The target is a bacterial cold-shock protein: MIGTVKWYNQTKGYGFIAPDGGGADVFVHNSALKAAGLVTLSEGERVSFEIVTSKTGKLEASNLSLPS

The starting binder is a nanobody, numbered sequentially along its chain: QVQLVESGGGSVQAGGSLRLSCVASGDISSVFEYGWFRQAPGKEREGVAALIPAYESTYYADSVKGRFTVSLDNAKNTVYLQMNSLKPEDTALYYCAATATPHPEEMKPEYYAYWGQGTQVTVSA

This is the structural model for those sequences.
């Protein structure tokens, strides 16, 4: 799915993505950035991602990619 | 509403260790982030460590990174701050705080709706 980065804080190691289709903002952890070869994300940046379930049963972003 | 009660403060020599506890009660399922703050006399309250229970994510102020560890015991609804290698400059009143709302900035007190009473930590040279 596609969304827009609402915010990401590199010191906190997490942020949120607003999905294009609406609904709740999606948590994104720095581990997902590392898996995609990214260090940080910028507010307003467009991202492709998948929603997966965390160890605690909460939804989070994975499989990130950016249009080049 | 969330109630927070800190304990574990005390006096210790430089290089020593203390573990603070913060027992959370009430609507704790609504908590997004717990934070530990401290305030020394004549200084502004500053963030020390934070923990996001739902994602088991933690982050720290640079001044304590590598020395302090925040953790959560879900069975006891208790947030801990393990403080090692304590220095006199760590002397402060330590507060536990909680917020239900994610926020873009690092441990700003104004983002936290719920606060404990504080527990005093004193580190002598």
């Amino acid at each position: 799915m596609i969304g827009t980065v609402k915010w990401y804080n590199q010191t906190k190691g997490y942020g949120f993505i607003a999905p294009d289709g609406g609904g709740a903002d999606v948590f994104v952890h720095n581990s997902a950035l590392k898996a995609a070869g990214l260090v940080t994300l910028s507010e307003g940046e467009r991202v492709s991602f998948e929603i997966v379930t965390s160890k605690t049963g909460k939804l989070e972003a994975s499989n990130l990619s950016l249009p080049s | 509403q969330v109630q927070l009660v800190e304990s574990g403060g005390g006096s210790v020599q430089a290089g020593g260790s203390l573990r603070l506890s913060c027992v959370a009660s009430g609507d704790i399922s609504s908590v997004f982030e717990y934070g530990w703050f401290r305030q020394a006399p004549g200084k502004e309250r500053e963030g020390v460590a934070a923990l996001i229970p739902a994602y088991e994510s933690t982050y720290y102020a640079d001044s304590v990174k590598g020395r302090f560890t925040v953790s959560l015991d879900n069975a006891k609804n208790t947030v801990y701050l393990q403080m090692n290698s304590l220095k006199p400059e760590d002397t402060a009143l330590y507060y536990c705080a909680a917020t239900a709302t994610p926020h873009p900035e690092e441990m700003k007190p104004e983002y936290y709706a719920y606060w404990g009473q504080g527990t005093q930590v004193t580190v002598s040279a």

Every structure and outcome here reflects a computed view of the interface, not a laboratory measurement.

## Ser57 to Phe

Relative to the starting design, changing Ser57 to Phe strengthened the predicted association. In the binder's CDR2 loop, serine had only grazed the target's Lys12, Tyr14 and His29. Phenylalanine lay against target Gly13, Tyr14, Phe27 and His29, probably filling an aromatic patch that serine was too small to cover. Nearby, binder Ile52 reached target Phe27, although binder Glu33 and Tyr55 lost hydrogen bonds. This variant became the incumbent, the design on which further edits were made.

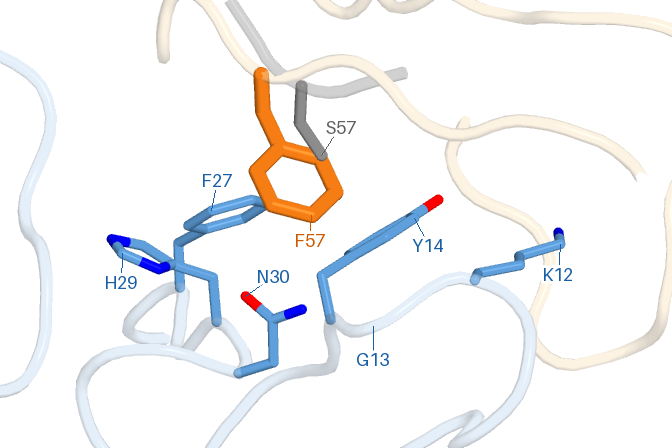
Ser57 to Phe, with the old side chain in gray, the new one in orange, and target residues including Tyr14, Phe27 and His29 in blue. In every panel, a dashed line is a polar contact in that particular model; the description keeps to bonds found in a majority of the models.

## Pro104 to Lys, Glu106 to Asn

What Pro104 to Lys and Glu106 to Asn did to predicted binding was strengthen it. Both sit in CDR3. Lysine kept proline's contact with target Trp7 and its backbone hydrogen bond to Asn9, and added a salt bridge to target Glu43. Asparagine, like the glutamate before it, hydrogen-bonded to target Asn9 and touched Thr11. The new charge pair is a plausible explanation, though neither edit was tested alone. Both were carried forward.

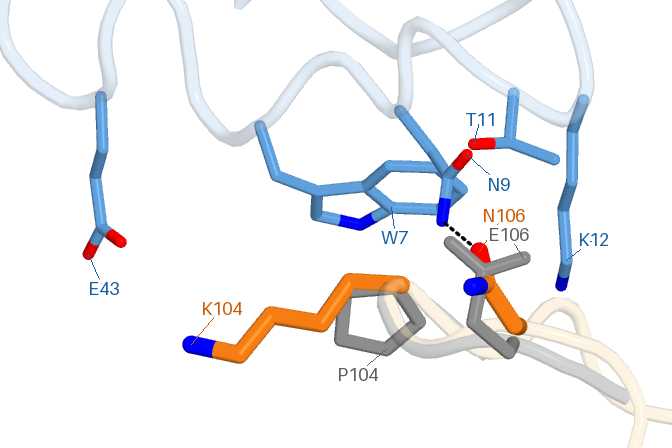
Pro104 to Lys and Glu106 to Asn, beside target Trp7, Asn9, Thr11 and Glu43.

## Tyr59 to Leu, Lys104 to Arg

The variant combining Tyr59 to Leu with Lys104 to Arg lost much of its predicted affinity and was dropped. Arginine reproduced lysine's contacts, salt bridge included. In CDR2, leucine still met target Lys12 but no longer reached Tyr14, while binder Ile52 and Phe57 came away from target Phe27. That suggests loosened aromatic packing, although arginine may have shared the blame.

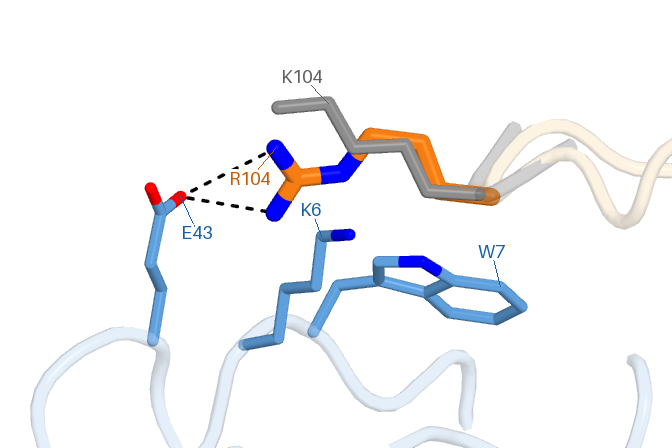
Lys104 to Arg, with target Lys6, Trp7 and Glu43.

## Tyr55 to Phe, Lys104 to Val

The computed binding call for Tyr55 to Phe with Lys104 to Val was a loss. The CDR2 ring still rested against target Phe27, Lys58 and Glu60 without its hydroxyl, and also touched Ser54. Valine retained the contacts with target Trp7 and Asn9 but had no charge to offer Glu43. The missing salt bridge is the likelier cause, though the hydroxyl may have mattered too. The incumbent stayed.

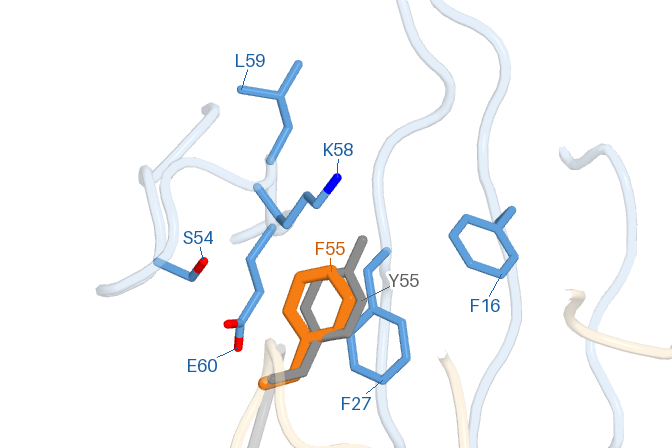
Tyr55 to Phe, among target Phe27, Ser54, Lys58 and Glu60.

## Tyr55 to Leu, Pro102 to Leu

Compared with the incumbent, Tyr55 to Leu plus Pro102 to Leu greatly weakened the modelled association. Tyrosine had spanned target Phe27, Lys58 and Glu60, and the CDR3 proline had leaned on target Phe16. The variant could not be placed reliably, so its contacts are unknown. Removing a broad ring and a loop-stiffening proline together may have cost both surface and shape. Neither edit was kept.

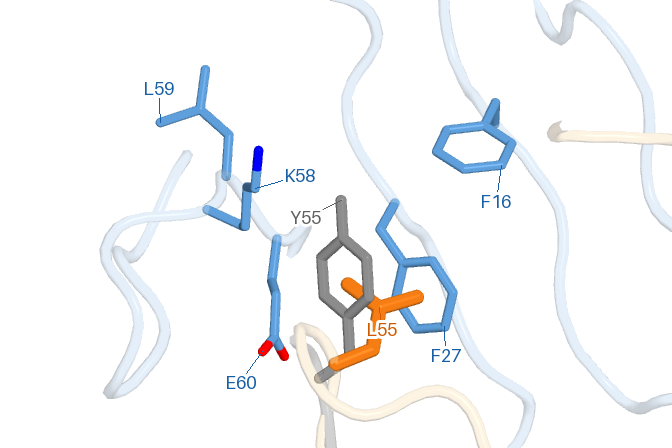
Tyr55 to Leu, with the variant laid onto the earlier design's pose near target Phe27, Lys58 and Glu60.

## Ala54 to Gly, Phe57 to Tyr

The effect of Ala54 to Gly and Phe57 to Tyr was to weaken predicted binding sharply. Glycine gave up alanine's contact with target Lys58 and its backbone hydrogen bond to Ser54. Tyrosine gained a hydrogen bond to the backbone of target Lys12 but lost touch with Phe27. The added polar contact apparently could not offset poorer packing or a floppier CDR2, and the incumbent remained.

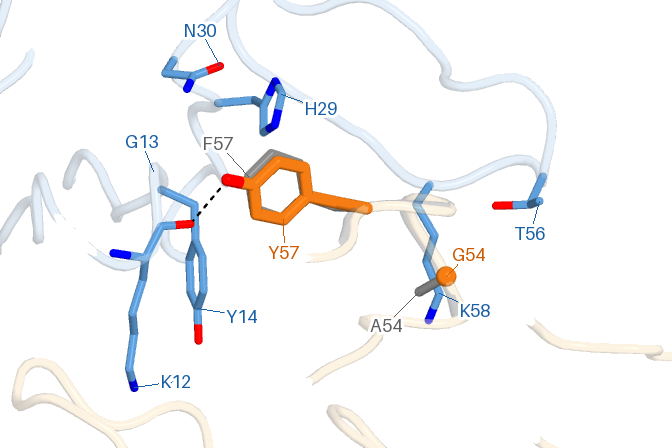
Phe57 to Tyr and Ala54 to Gly, with target Lys12, Tyr14, His29, Thr56 and Lys58.

## Phe57 to Ser, Lys104 to Pro

With Phe57 to Ser and Lys104 to Pro, the binder lost a great deal of predicted affinity. Both edits restored starting residues. Serine hydrogen-bonded to target His29 but left the aromatic patch uncovered, and proline gave up the salt bridge to target Glu43. Binder Asn106, the only remaining change from the start, evidently could not sustain the earlier gains alone. The variant was set aside.

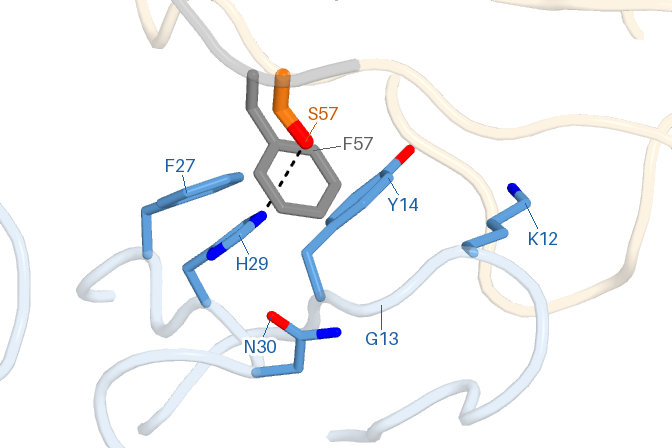
Phe57 to Ser, facing target Gly13, Tyr14, Phe27 and His29.

## Ile52 to Tyr, Lys104 to Tyr

For Ile52 to Tyr with Lys104 to Tyr, the prediction was a large loss. The CDR2 isoleucine had nestled against target Tyr14 and Phe27, and lysine had paired with target Glu43. No trustworthy arrangement emerged for the variant, so crowding at position 52 and the missing charge at 104 are only possible explanations. The incumbent was retained.

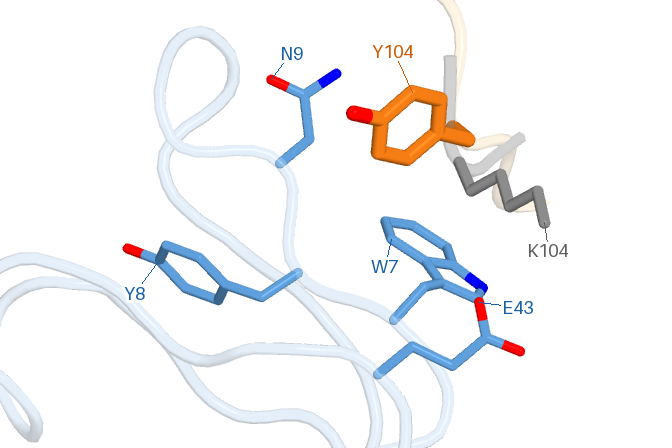
Lys104 to Tyr, near target Trp7, Tyr8, Asn9 and Glu43.

## Pro53 to Lys, His103 to Glu

Against the incumbent, Pro53 to Lys and His103 to Glu made the predicted association far weaker, and were discarded. Position 53 had no lasting target contact before or after, and 103 kept its backbone hydrogen bond to target Lys12, so the direct contacts do not explain the result. Elsewhere, binder Ile52 parted from target Phe27 and binder Tyr55 from target Glu60, hinting that proline had helped shape CDR2.

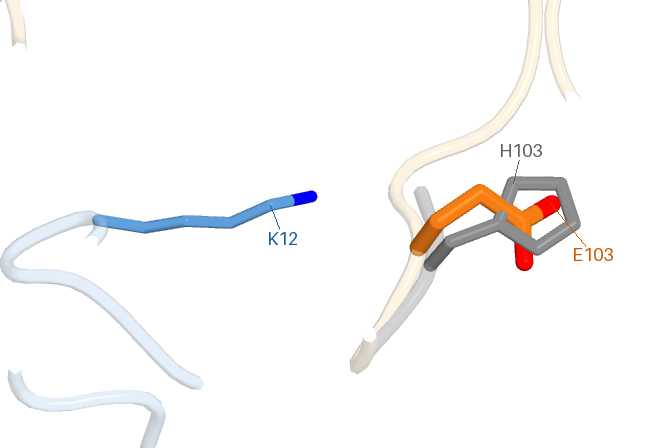
His103 to Glu, next to target Lys12.

## Tyr59 to Arg

What Tyr59 to Arg did to computed binding was weaken it severely. Tyrosine had lain against target Lys12 and Tyr14, whereas the variant found no dependable binding position. Arginine removed an aromatic ring and would have brought a positive charge near the target's lysine, either of which could be costly. As a lone edit, it showed that position 59 itself was sensitive. Tyrosine stayed.

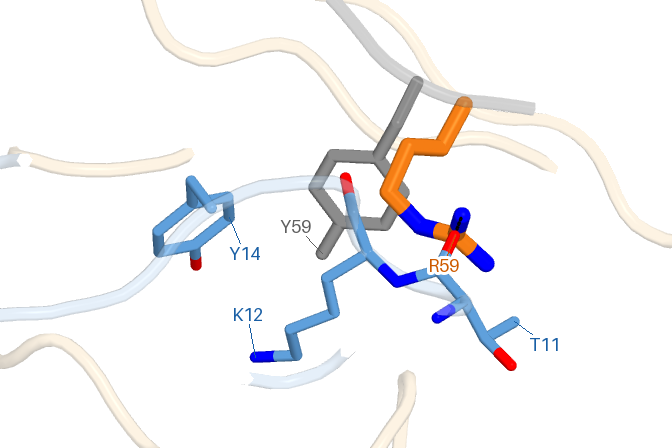
Tyr59 to Arg, with target Thr11, Lys12 and Tyr14.

## Pro102 to Ala, Lys104 to Tyr

The variant carrying Pro102 to Ala and Lys104 to Tyr fell steeply in predicted affinity. Alanine still touched target Phe16 and also reached Trp7. Tyrosine preserved the contacts with target Trp7 and Asn9, but not the salt bridge to Glu43. Once again a loss accompanied removal of that charge, though a loosened CDR3 could also have contributed. The incumbent held.

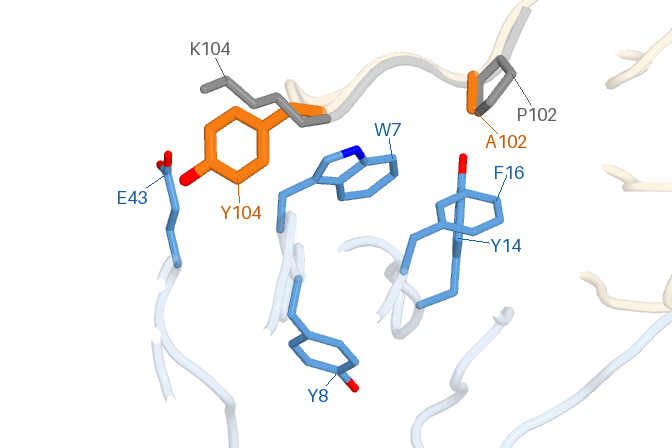
Lys104 to Tyr and Pro102 to Ala, around target Trp7, Phe16 and Glu43.

## Ile52 to Leu, His103 to Tyr

The modelled binding call for Ile52 to Leu with His103 to Tyr was a gain. Leucine met target Tyr14 and Phe27, as isoleucine had. Tyrosine kept the backbone hydrogen bond to target Lys12 and now also pressed against that residue, whose long hydrocarbon stem suits a flat ring. This packing, a better fit for leucine, or both may have outweighed the lost contact between binder Pro102 and target Phe16. The variant became the incumbent.

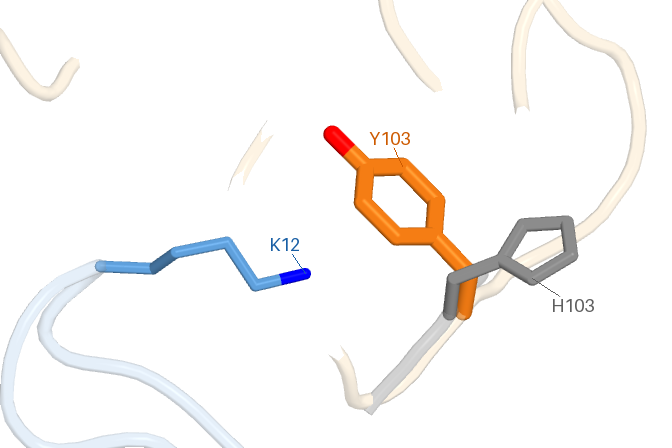
His103 to Tyr, alongside target Lys12.

## Tyr59 to Trp

Relative to the new incumbent, Tyr59 to Trp greatly weakened the predicted association. Tryptophan touched target Thr11 and Lys12 and hydrogen-bonded to the Thr11 backbone, but lost tyrosine's contact with target Tyr14. Leucine had lost that same contact, suggesting that the fit against Tyr14 mattered more than simply having a ring. The edit was not adopted.

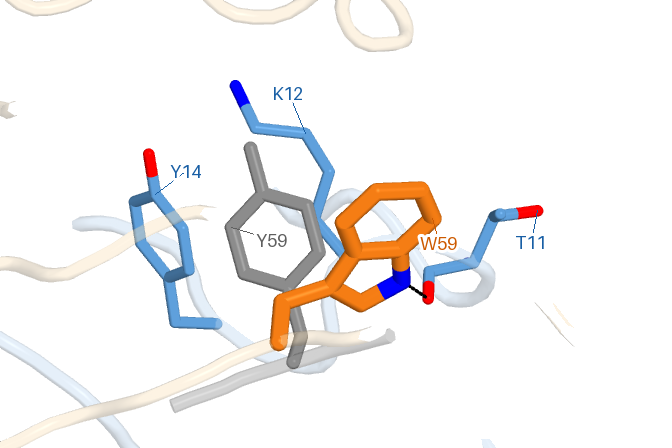
Tyr59 to Trp, beside target Thr11, Lys12 and Tyr14.

## Leu52 to Ile, Tyr55 to Leu

Together, Leu52 to Ile and Tyr55 to Leu left predicted binding far weaker. Isoleucine kept target Tyr14 but lost Phe27. Leucine at 55 held on to target Phe27 while trading Lys58 and Glu60 for Tyr14 and His29, and binder Phe32 separated from target Phe16. The binder appears to have shifted, perhaps because the ring at 55 had anchored it. The incumbent was unchanged.

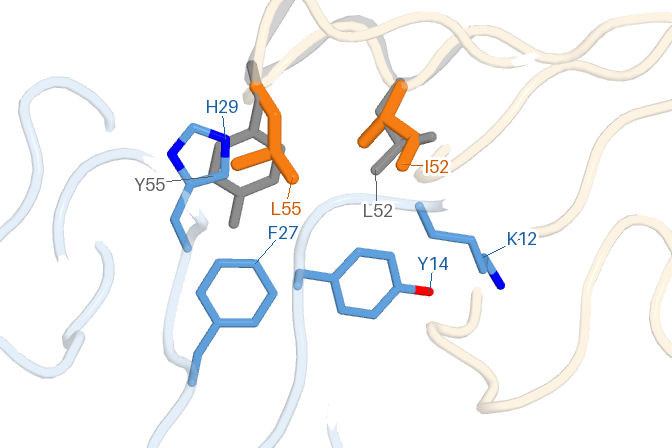
Tyr55 to Leu and Leu52 to Ile, with the old binder laid onto the new pose by target Lys12, Tyr14, Phe27 and His29.

## Glu56 to Asp

The Glu56 to Asp variant kept roughly the same predicted affinity. The CDR2 glutamate had formed a salt bridge with target Lys55, while the shorter aspartate made no persistent contact. That bridge seems to have been worth little, as is common for charge pairs exposed to water. With no clear gain, glutamate remained.

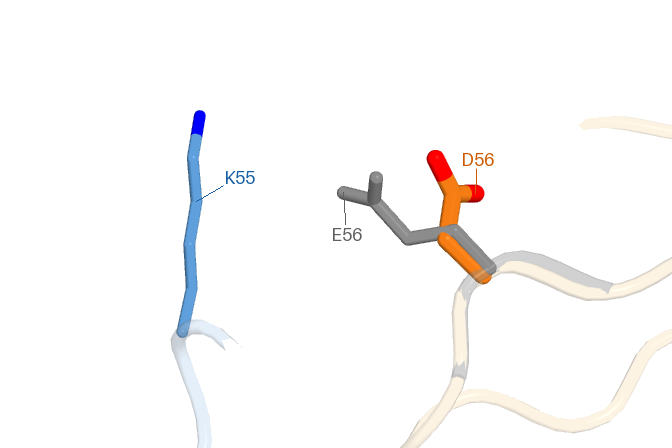
Glu56 to Asp, near target Lys55.

## Tyr59 to Phe, Tyr103 to Arg

The prediction for Tyr59 to Phe with Tyr103 to Arg was a loss. Phenylalanine preserved the contacts with target Lys12 and Tyr14. Arginine kept the backbone hydrogen bond to target Lys12 but no longer lay against it, and brought a like charge nearby. This points toward position 103, without clearing the missing hydroxyl at 59. Both tyrosines were retained.

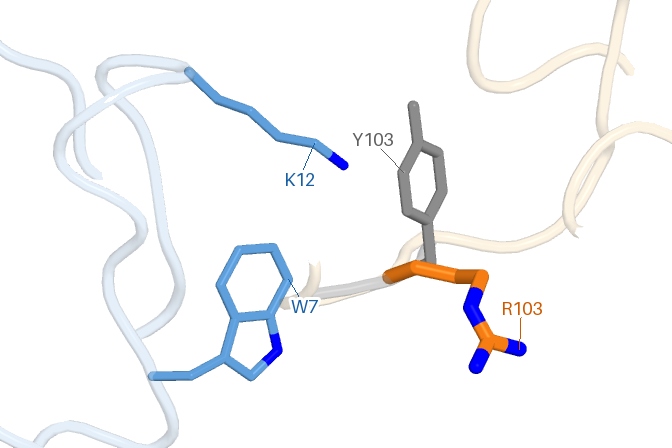
Tyr103 to Arg, with target Trp7 and Lys12.

## Glu56 to Gln, Glu105 to Leu

Compared with the incumbent, Glu56 to Gln and Glu105 to Leu weakened the computed association. Glutamine exchanged the salt bridge to target Lys55 for a contact with Thr56, while leucine kept CDR3's backbone hydrogen bond to target Lys12. Aspartate had shed the same bridge without evident cost, so these contacts leave the loss unexplained. Neither edit went forward.

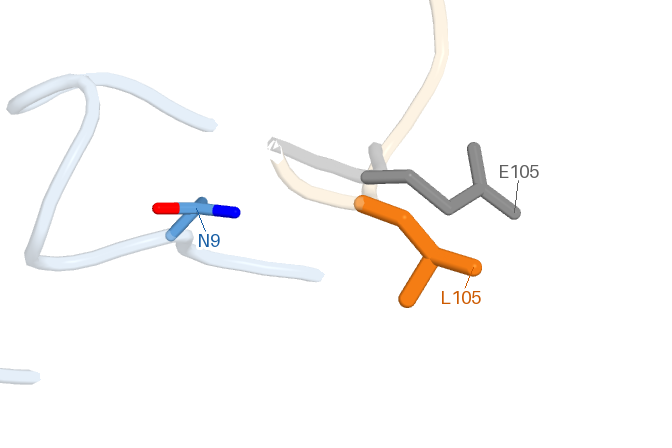
Glu105 to Leu, next to target Asn9.

## Phe57 to Leu

What Phe57 to Leu did to predicted binding was weaken it. Phenylalanine had covered target Gly13, Tyr14, Phe27 and His29, but leucine reached only His29. Being hydrophobic was apparently not enough at a patch that suited a broad, flat ring. The incumbent stood.

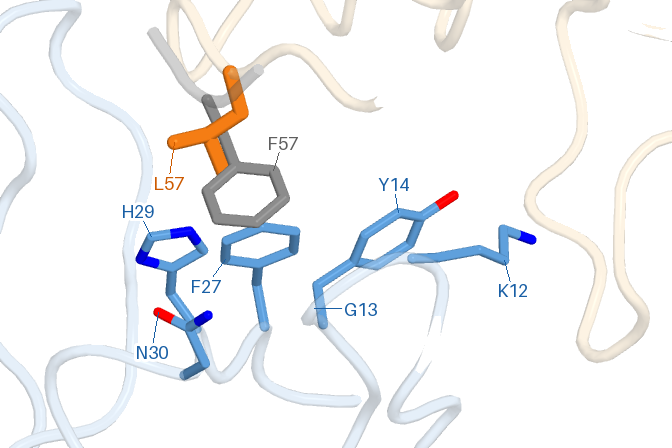
Phe57 to Leu, opposite target Gly13, Tyr14, Phe27 and His29.

## What this target wants

The best design combined Ile52 to Leu, Ser57 to Phe, His103 to Tyr, Pro104 to Lys and Glu106 to Asn. It was predicted to bind far better than the start, with a confidently modelled interface.

Its sequence: QVQLVESGGGSVQAGGSLRLSCVASGDISSVFEYGWFRQAPGKEREGVAALLPAYEFTYYADSVKGRFTVSLDNAKNTVYLQMNSLKPEDTALYYCAATATPYKENMKPEYYAYWGQGTQVTVSA

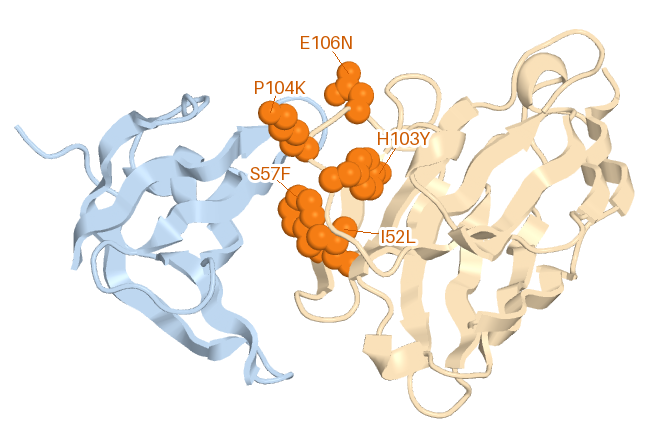
The final complex, with the target in pale blue, the binder in pale orange, and side chains that differ from the start as orange spheres.

The predictions favor a CDR2 that covers the target's exposed aromatic residues, Tyr14, Phe27 and His29. The clearest case is binder Phe57, which beat both serine and leucine in single edits. Around it, they favor tyrosine at binder positions 55 and 59, a medium aliphatic residue such as leucine at 52, and keeping Pro53 and Ala54. In CDR1, the unedited Phe32 rests on target Tyr14 and Phe16, while binder Glu33 hydrogen-bonds to that tyrosine.

In CDR3, the favored arrangement puts binder Tyr103 against target Lys12, binder Lys104 by target Trp7 and Glu43, and binder Asn106 by target Asn9 and Thr11. These preferences come from paired edits, so each is less certain. Binder position 56 accepts either acidic residue.

The predictions argue against shrinking the ring-bearing side chains at binder positions 55 and 57 to leucine, putting arginine or tryptophan at 59, and removing the positive charge at 104. They also discourage trading aromatic packing for an extra hydrogen bond.